User: How does a nanobody grip a patch of helix and loop where oily and aromatic side chains lie right beside charged ones? Covering the first kind sheds water profitably, while burying the second can be costly. My target is an Abi family protein from Klebsiella pneumoniae.

Target sequence: MSDLIPYQKPYQSSSDLCQKLQRDGLTIADVDNARKVLERCSYYRFKAYLIPFRDEATRRYYPEATFDKAHELYLFDQELRLLVLN

Starting nanobody: QVQLQESGGGLVQAGGSLRLSCAASGSTDNILQTGWYRQAPGKEREFVAGIILGIFDRYADSVKGRFTISRDNAKNTVYLQMNSLKPEDTAVYYCAVRKPNGIGVGIGPAGGIDYWGQGTQVTVSS

This is the structural model for those sequences.
């Protein structure tokens, strides 16, 4: 009888997050990759690297802000933290 | 830890140009954000332009199209090219940097700045 139980959608948060980011003005060139990045990273952790690209007063991303630039900042900070821990 | 030295200010006629430099020394390996701010007499310090790692820059609306921020990583120096200057641009210009622990604050308001330069005067005559 397991085939009678509706499959609950297991994970819409990364897709929903990407849609929200785009609504707020963030350019995402490769949505599939962005979803994968958000799935590998906690959104709460990754969100900190999006904040520098967003206007605090309007809560919209600046023109020319992109997911890839925020991801680049994230990778830079992760490498820096590994160096400090040594 | 980080020392910032601005240069390039001075007196210029309206319509003229100046290039400001901000040389950073000390613990510069982990500077994430560098910005230019200005303060005119009797006014609060305001954001002019900012740059993150050389990969993202932003400008105040009042200077868009006239000012350009850039970074020379080899010299740990950030520049502000100021063209088509107006008397309203008259101010002391400050260089400012933010290090990693300030990632949660966007480019813009002065909050969360780790280091400031001493400032350089820009005066634009009409």
């Amino acid at each position: 009888m397991s085939d009678l139980i509706p499959y609950q959608k297991p994970y819409q948060s990364s897709s929903d997050l990407c849609q929200k980011l785009q609504r707020d003005g963030l350019t995402i060139a490769d949505v599939d990759n962005a979803r994968k990045v958000l799935e590998r990273c906690s959104y709460y952790r990754f969100k900190a690297y999006l904040i520098p690209f967003r206007d605090e007063a309007t809560r919209r991303y600046y023109p020319e802000a992109t997911f890839d630039k925020a991801h680049e900042l994230y990778l830079f900070d992760q490498e820096l933290r590994l160096l400090v821990l040594n | 830890q980080v020392q910032l030295q601005e240069s390039g200010g001075g007196l210029v006629q309206a319509g003229g140009s100046l290039r400001l430099s901000c040389a950073a020394s000390g613990s510069t390996d982990n500077i994430l954000q560098t910005g230019w701010y200005r303060q005119a007499p009797g006014k609060e310090r305001e954001f002019v332009a900012g740059i993150i790692l050389g990969i993202f820059d932003r400008y105040a609306d009042s200077v868009k199209g006239r000012f350009t921020i850039s970074r020379d990583n080899a010299k740990n120096t950030v520049y502000l090219q100021m063209n088509s200057l107006k008397p309203e641009d008259t101010a002391v210009y400050y260089c400012a940097v933010r290090k990693p622990n300030g990632i949660g604050v966007g480019i813009g308001p002065a909050g969360g700045i780790d280091y400031w330069g001493q400032g350089t005067q820009v005066t634009v005559s009409s």

Advisor: It has to match both shape and polarity, using its three binding loops, CDR1, CDR2 and CDR3. All the structures and outcomes here come from computation, and none from experiment. Numbering runs sequentially along each chain, with no antibody scheme. Each variant is built on and compared with the current lead, initially your starting nanobody.

User: In CDR2, the binder's F56 lies against the target's F53, Y62, E64, A65 and K69. What does F56W do?

Advisor: It ranks worse. The calculation cannot place the variant reliably on the target, so there are no new contacts to read. Tryptophan is still aromatic, but its larger ring system may not fit a space bordered this closely.

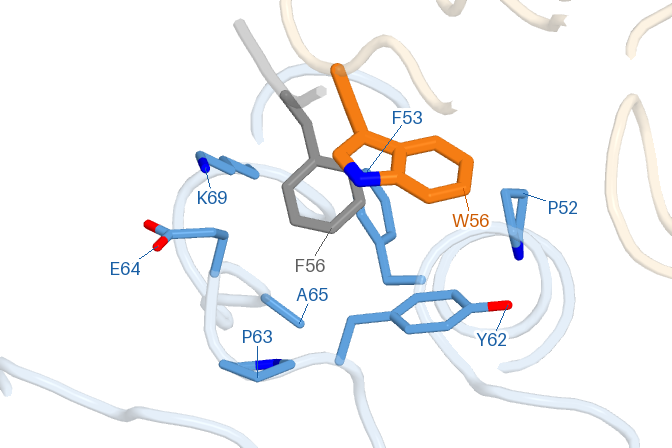
F56W, with the old side chain in gray, the new one in orange, and target residues including F53, Y62 and K69 in blue. The close-ups each come from a single predicted structure, whose polar contacts are dashed; the description keeps to bonds found in a majority of the models.

User: What about N30Y with I55P? The binder's N30, in CDR1, touches target L80. Its I55, in CDR2, rests on target K69 and E72, with a backbone hydrogen bond to K69.

Advisor: The pair is disfavored by the calculation, and its pose is uncertain. Proline restricts the backbone and could distort CDR2, while tyrosine adds considerable bulk. Either could be responsible.

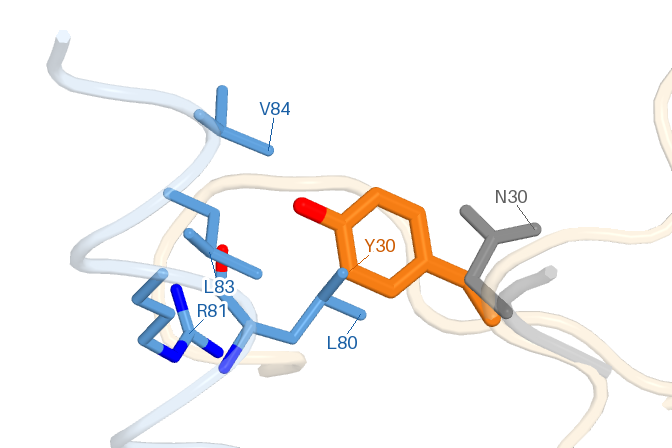
N30Y near target L80, R81, L83 and V84, with the variant laid onto the earlier design's pose.

User: Suppose L53I and F56L are combined. The binder's L53 contacts target L73 and F76, and F56 sits by target F53 and Y62.

Advisor: This variant is predicted to bind worse, with no dependable model of the complex. Both positions stay hydrophobic, but one branches closer to the backbone and the other loses its ring. That suggests shape matters at one or both.

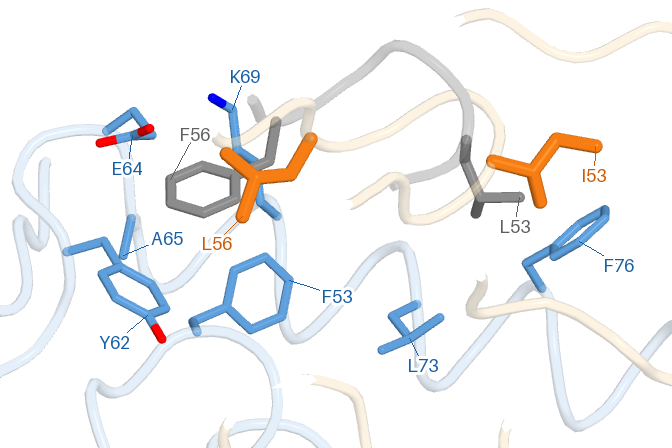
F56L and L53I among target F53, Y62, K69, L73 and F76.

User: And I55H with G104I? I55 lies on target K69 and E72, while G104, in CDR3, only grazes target A48 and I51.

Advisor: Together they rank worse, and no trustworthy pose emerges. Histidine makes a greasy contact more polar, and isoleucine may deny CDR3 a backbone shape that glycine allows. The two effects cannot be separated.

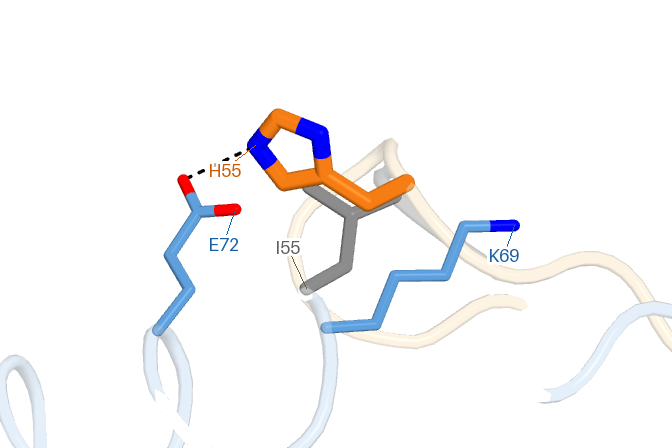
I55H beside target K69 and E72.

User: How does D29S with I55F fare? D29, in CDR1, brushes target F76, and I55 has those same contacts with K69 and E72.

Advisor: The calculation disfavors it and leaves the binding position unresolved. A rigid ring may sit less well than isoleucine on those long target side chains, although losing the binder's aspartate could also matter.

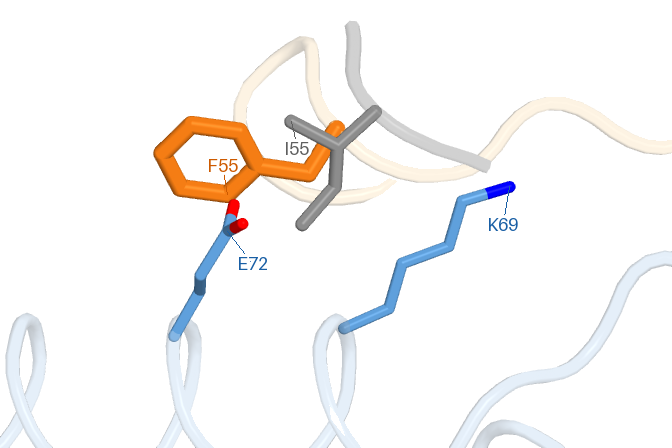
I55F beside target K69 and E72.

User: Take N30G with G106S. N30 leans on target L80, and G106, in CDR3, hardly reaches target P52.

Advisor: This variant ranks better and becomes the current lead. G30 keeps only faint contact with target F76 and L80. S106 hydrogen-bonds to target Y62 and the backbone of target R54. Nearby, the binder's G104 and I107 gain backbone-to-backbone hydrogen bonds with target A48 and P52, respectively, and I107 settles against Y62. A small hydroxyl plausibly helps fasten CDR3 along the target's loop, though N30G may share the credit.

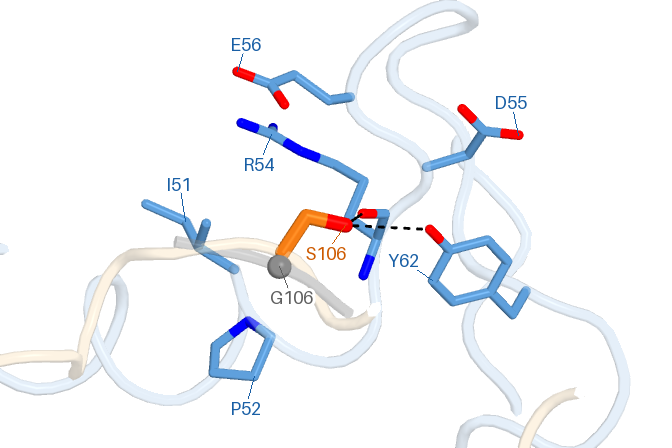
G106S among target P52, R54, E56 and Y62.

User: The binder's P100, in CDR3, rests against target L80. What happens with P100F?

Advisor: On this lead it is predicted to bind worse. The model gives no reliable placement, so contacts cannot explain the result. Replacing proline frees the backbone as well as adding a ring, which might unsettle this version of the loop.

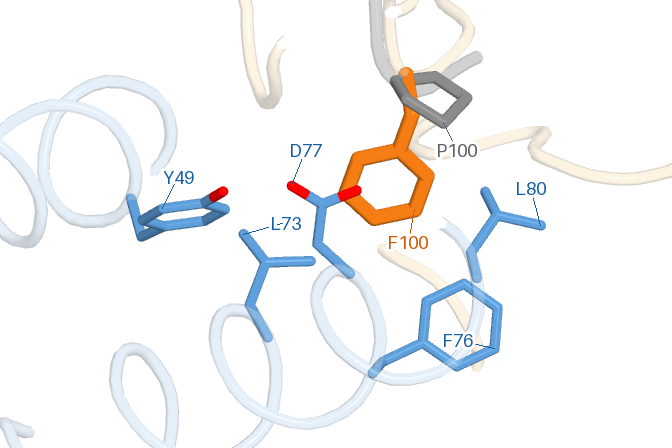
P100F near target Y49, L73, F76, D77 and L80.

User: What if P100F comes with D57T? P100 still meets target L80, and D57, in CDR2, has no lasting contact with the target.

Advisor: That ranks far worse, again without a credible pose. The drop is larger than with P100F alone, so D57 may matter indirectly, perhaps through the shape or charge of CDR2.

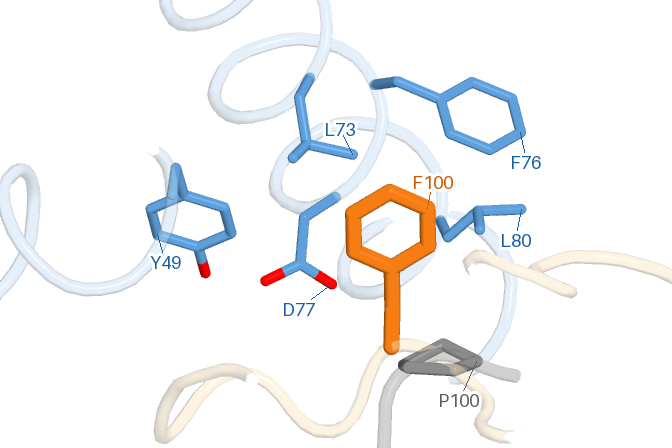
P100F, in the variant that also carries D57T, near target L73, F76, D77 and L80.

User: V105, in CDR3, skims target I51 and P52. How does V105I compare?

Advisor: It is disfavored by the calculation. I105 does make fuller contact, with target Y49, P52 and L73. However, the binder's I103 loses its packing on target A48 and Y49, and G104 loses its backbone bond to A48. In this variant, the longer side chain seems to gain surface at its neighbors' expense.

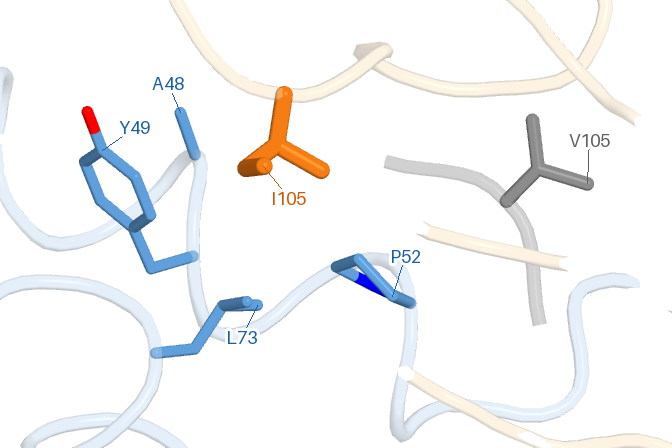
V105I near target A48, Y49, P52 and L73, with the old binder laid onto the new pose.

User: What of I107M? The binder's I107 lies on target Y62, and its backbone hydrogen-bonds to both Y62 and the backbone of target P52.

Advisor: The ranking is about the same, so the current lead stays. M107 only brushes P52 and Y62. The contacts don't explain why that apparent loss costs so little.

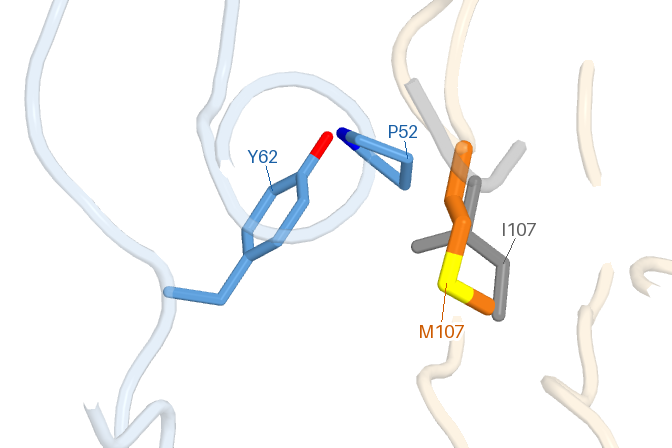
I107M beside target P52 and Y62.

User: Consider V105T with P109S, both in CDR3. V105 lightly touches target I51 and P52, and P109 lightly touches target E56.

Advisor: The calculation favors this pair, and it becomes the current lead. T105 and S109 keep the same light contacts, while the binder's I52 stops packing on target P52, so the contacts offer no clear reason for the gain. Small polar side chains may suit these positions, or removing proline may let the loop relax.

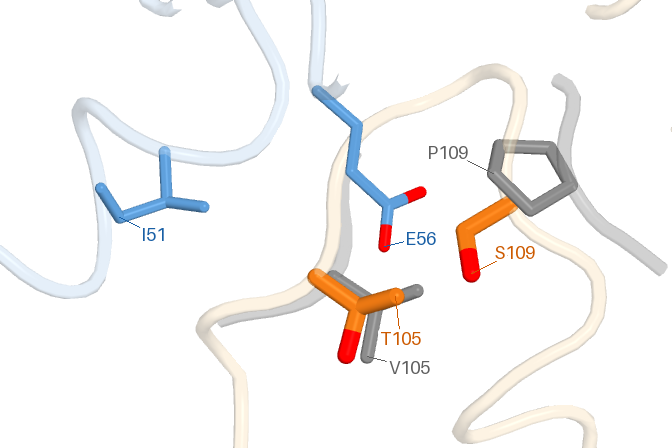
V105T and P109S near target I51 and E56.

User: How about F56H with S106V? The binder's F56 is nestled by target F53, Y62, E64, A65 and K69. S106 bonds to target Y62 and the R54 backbone, and touches target E56.

Advisor: The variant is predicted to bind far worse, and its placement is unreliable. Valine has no hydroxyl to make serine's bonds, and histidine is smaller and more polar than phenylalanine. Two likely anchors change at once, so neither can be singled out.

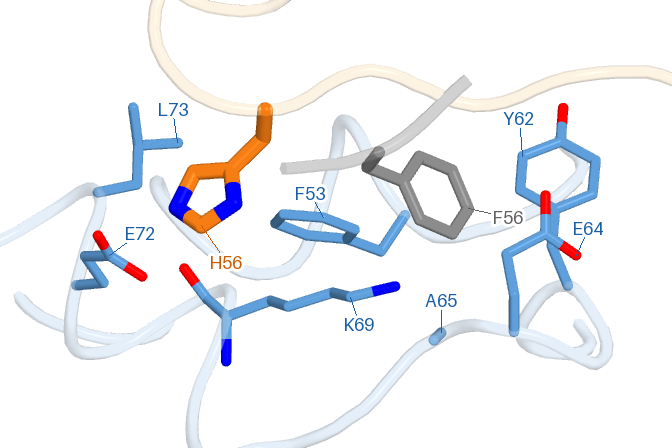
F56H among target F53, Y62, E64, A65 and K69.

User: And S106D with S109I? S106 has those bonds to target R54 and Y62, while S109 just reaches target E56.

Advisor: It ranks far worse. The binder shifts, leaving D106 grazing target A48 and I109 against target I51. Its R58 gains a hydrogen bond to target Y62, but I103 loses target Y49 and D77, and I107 loses its backbone bond to target P52. Aspartate cannot donate a hydrogen bond as serine does and may be repelled by E56, though S109I could contribute too.

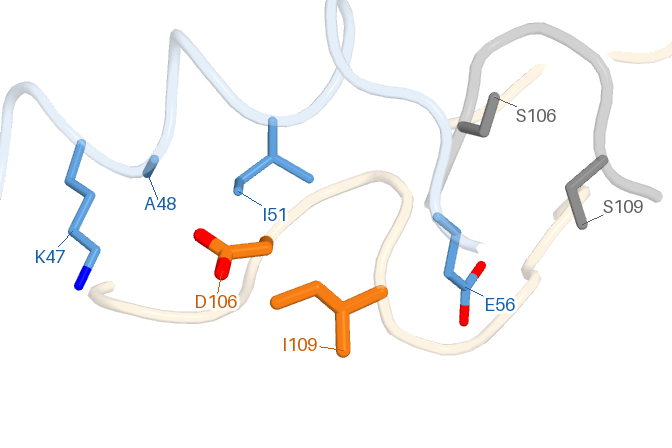
S106D and S109I near target K47, A48, I51 and E56, with the old binder laid onto the new pose.

User: What does L53M with S109Y give? The binder's L53 sits on target L73 and F76, and S109 is at the edge of target E56.

Advisor: The pair is disfavored by the calculation. M53 keeps leucine's partners, Y109 finds no stable contact, and the binder's R58 gains a hydrogen bond to target Y62. Those contacts leave the decline unexplained. Methionine's flexibility or tyrosine's unused bulk might carry a cost.

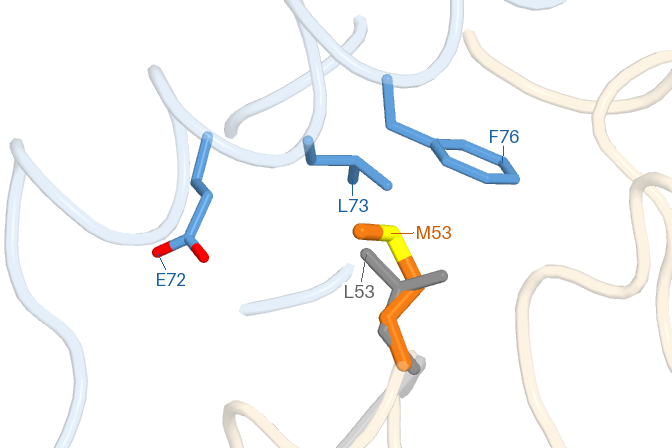
L53M beside target E72, L73 and F76.

User: The binder's I55 packs against target K69 and E72. What is the prediction for I55D?

Advisor: It is predicted to bind far worse. The new aspartate forms a salt bridge with K69 but also lies close to the negative E72. The binder's L53 picks up contact with E72, while its I52 loses target L73. Repulsion and the loss of hydrophobic cover probably outweigh the bridge. Isoleucine can rest on the carbon stems of both charged residues without opposing either charge.

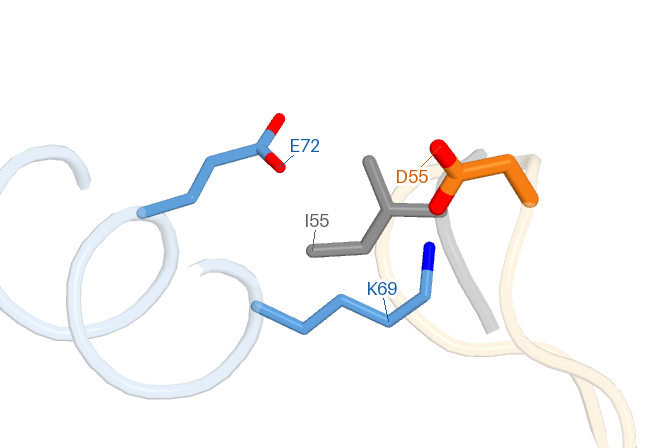
I55D beside target K69 and E72.

User: How does G30R with T105I turn out? G30 is in faint contact with target L80, as T105 is with target I51 and P52.

Advisor: The ranking is essentially unchanged, and the lead is kept. R30 forms a salt bridge with target D77 and lies on L80, but approaches the positive target R81. I105 keeps threonine's light contacts. The binder's I52 regains target P52, and I103 trades target D77 for L73. Gains and losses may simply cancel.

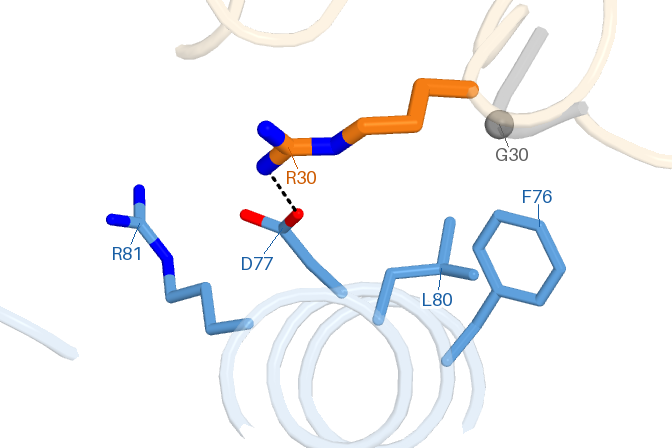
G30R among target F76, D77, L80 and R81.

User: What does P100F do on the current lead, where P100 still rests on target L80?

Advisor: Here it ranks far better and becomes the current lead. F100 spreads across target L73, F76, D77 and L80, although the binder's L32 loses target F76, I52 loses target F53, and I103 loses D77. The ring probably covers this largely hydrophobic helix face better than proline can. The same mutation was disfavored before V105T and P109S were present, so its benefit appears to depend on one or both, perhaps through the shape of CDR3.

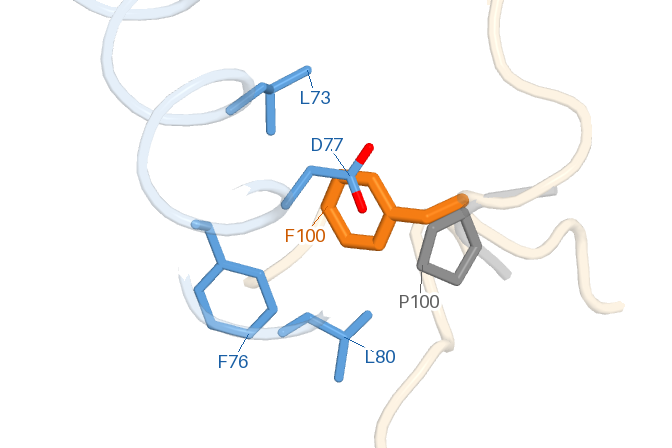
P100F against target L73, F76, D77 and L80.

User: The binder's S109 only brushes target E56. What about S109R?

Advisor: It ranks worse. R109 makes a salt bridge with E56, and G104 gains a backbone bond to target A48, but F100 slips off target L80. A salt bridge at the rim is often worth little in water, and this one may pull CDR3 away from more valuable packing.

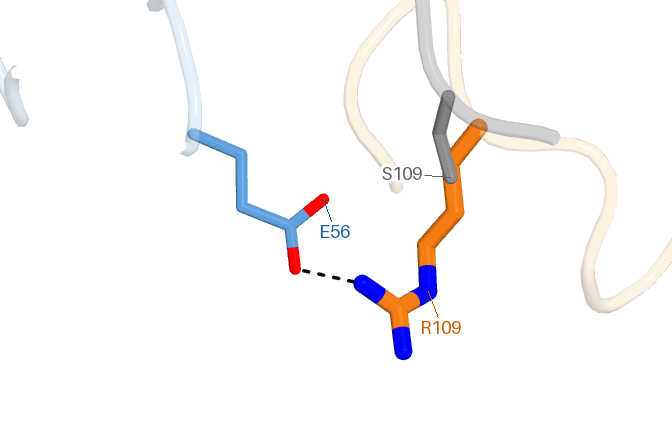
S109R beside target E56.

User: And I103L with D114N, both in CDR3? I103 lies against target A48, Y49 and P52, while D114 makes no consistent target contact.

Advisor: The calculation strongly disfavors the pair. L103 retains only A48, and N114 remains away from the target. F100 gains target Y49 but loses L80. Leucine's different branching may fit this recess poorly, although removing the charge at 114 could also alter the loop.

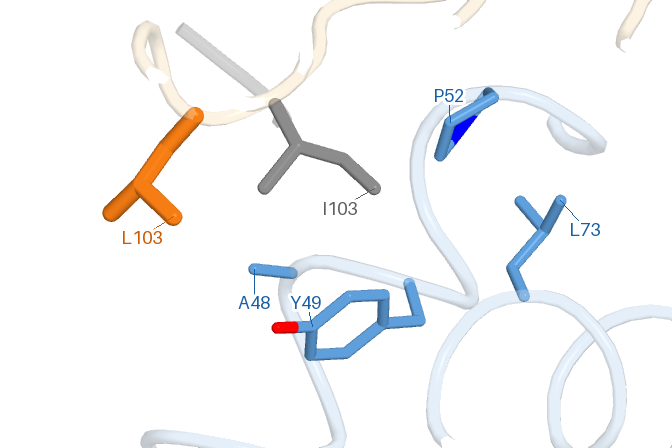
I103L near target A48, Y49, P52 and L73.

User: Which design is best overall?

Advisor: It is the one carrying N30G, P100F, V105T, G106S and P109S. It ranks far better than the start and has a confidently predicted interface, though whether it really binds is unknown.

Final sequence: QVQLQESGGGLVQAGGSLRLSCAASGSTDGILQTGWYRQAPGKEREFVAGIILGIFDRYADSVKGRFTISRDNAKNTVYLQMNSLKPEDTAVYYCAVRKFNGIGTSIGSAGGIDYWGQGTQVTVSS

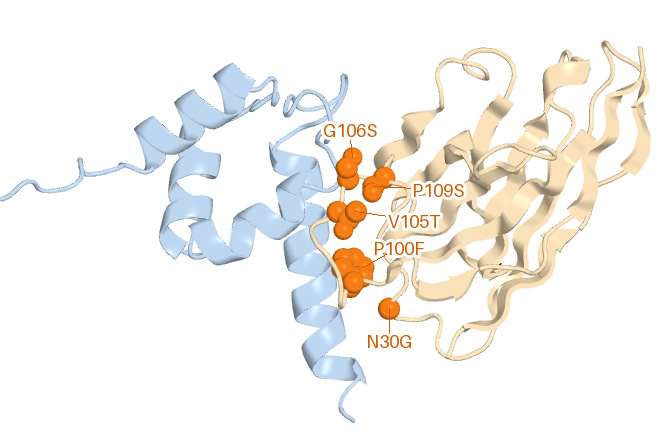
The whole final complex, with the target in pale blue, the binder in pale orange, and side chains that differ from the start as orange spheres.

User: So what does this target want from a binder?

Advisor: The predictions favor close hydrophobic cover of the target's helix around L73, F76 and L80. The binder supplies it through L32, I52, L53 and F100, with the ring at 100 favored only once T105 and S109 are present. Alongside them, the predictions favor an uncharged, aliphatic I55 over target K69 and E72, a phenylalanine at 56 against target F53 and Y62, and I103 against target A48, Y49 and P52.

At the target's loop, they favor a small hydrogen-bonding side chain, with binder S106 meeting Y62 and the R54 backbone. Binder R58 and I107 also lie on Y62, though methionine is tolerated at 107. Positions 105 and 109 do best in the designs that keep both small and polar.

They argue against a larger ring at 56, a negative charge at 55, bulk at 109, and variants that give up serine at 106. Even conservative hydrophobic swaps call for care. None of the added salt bridges comes with a better ranking, so a new charge pair should be weighed against the like charges nearby and the packing it may disturb.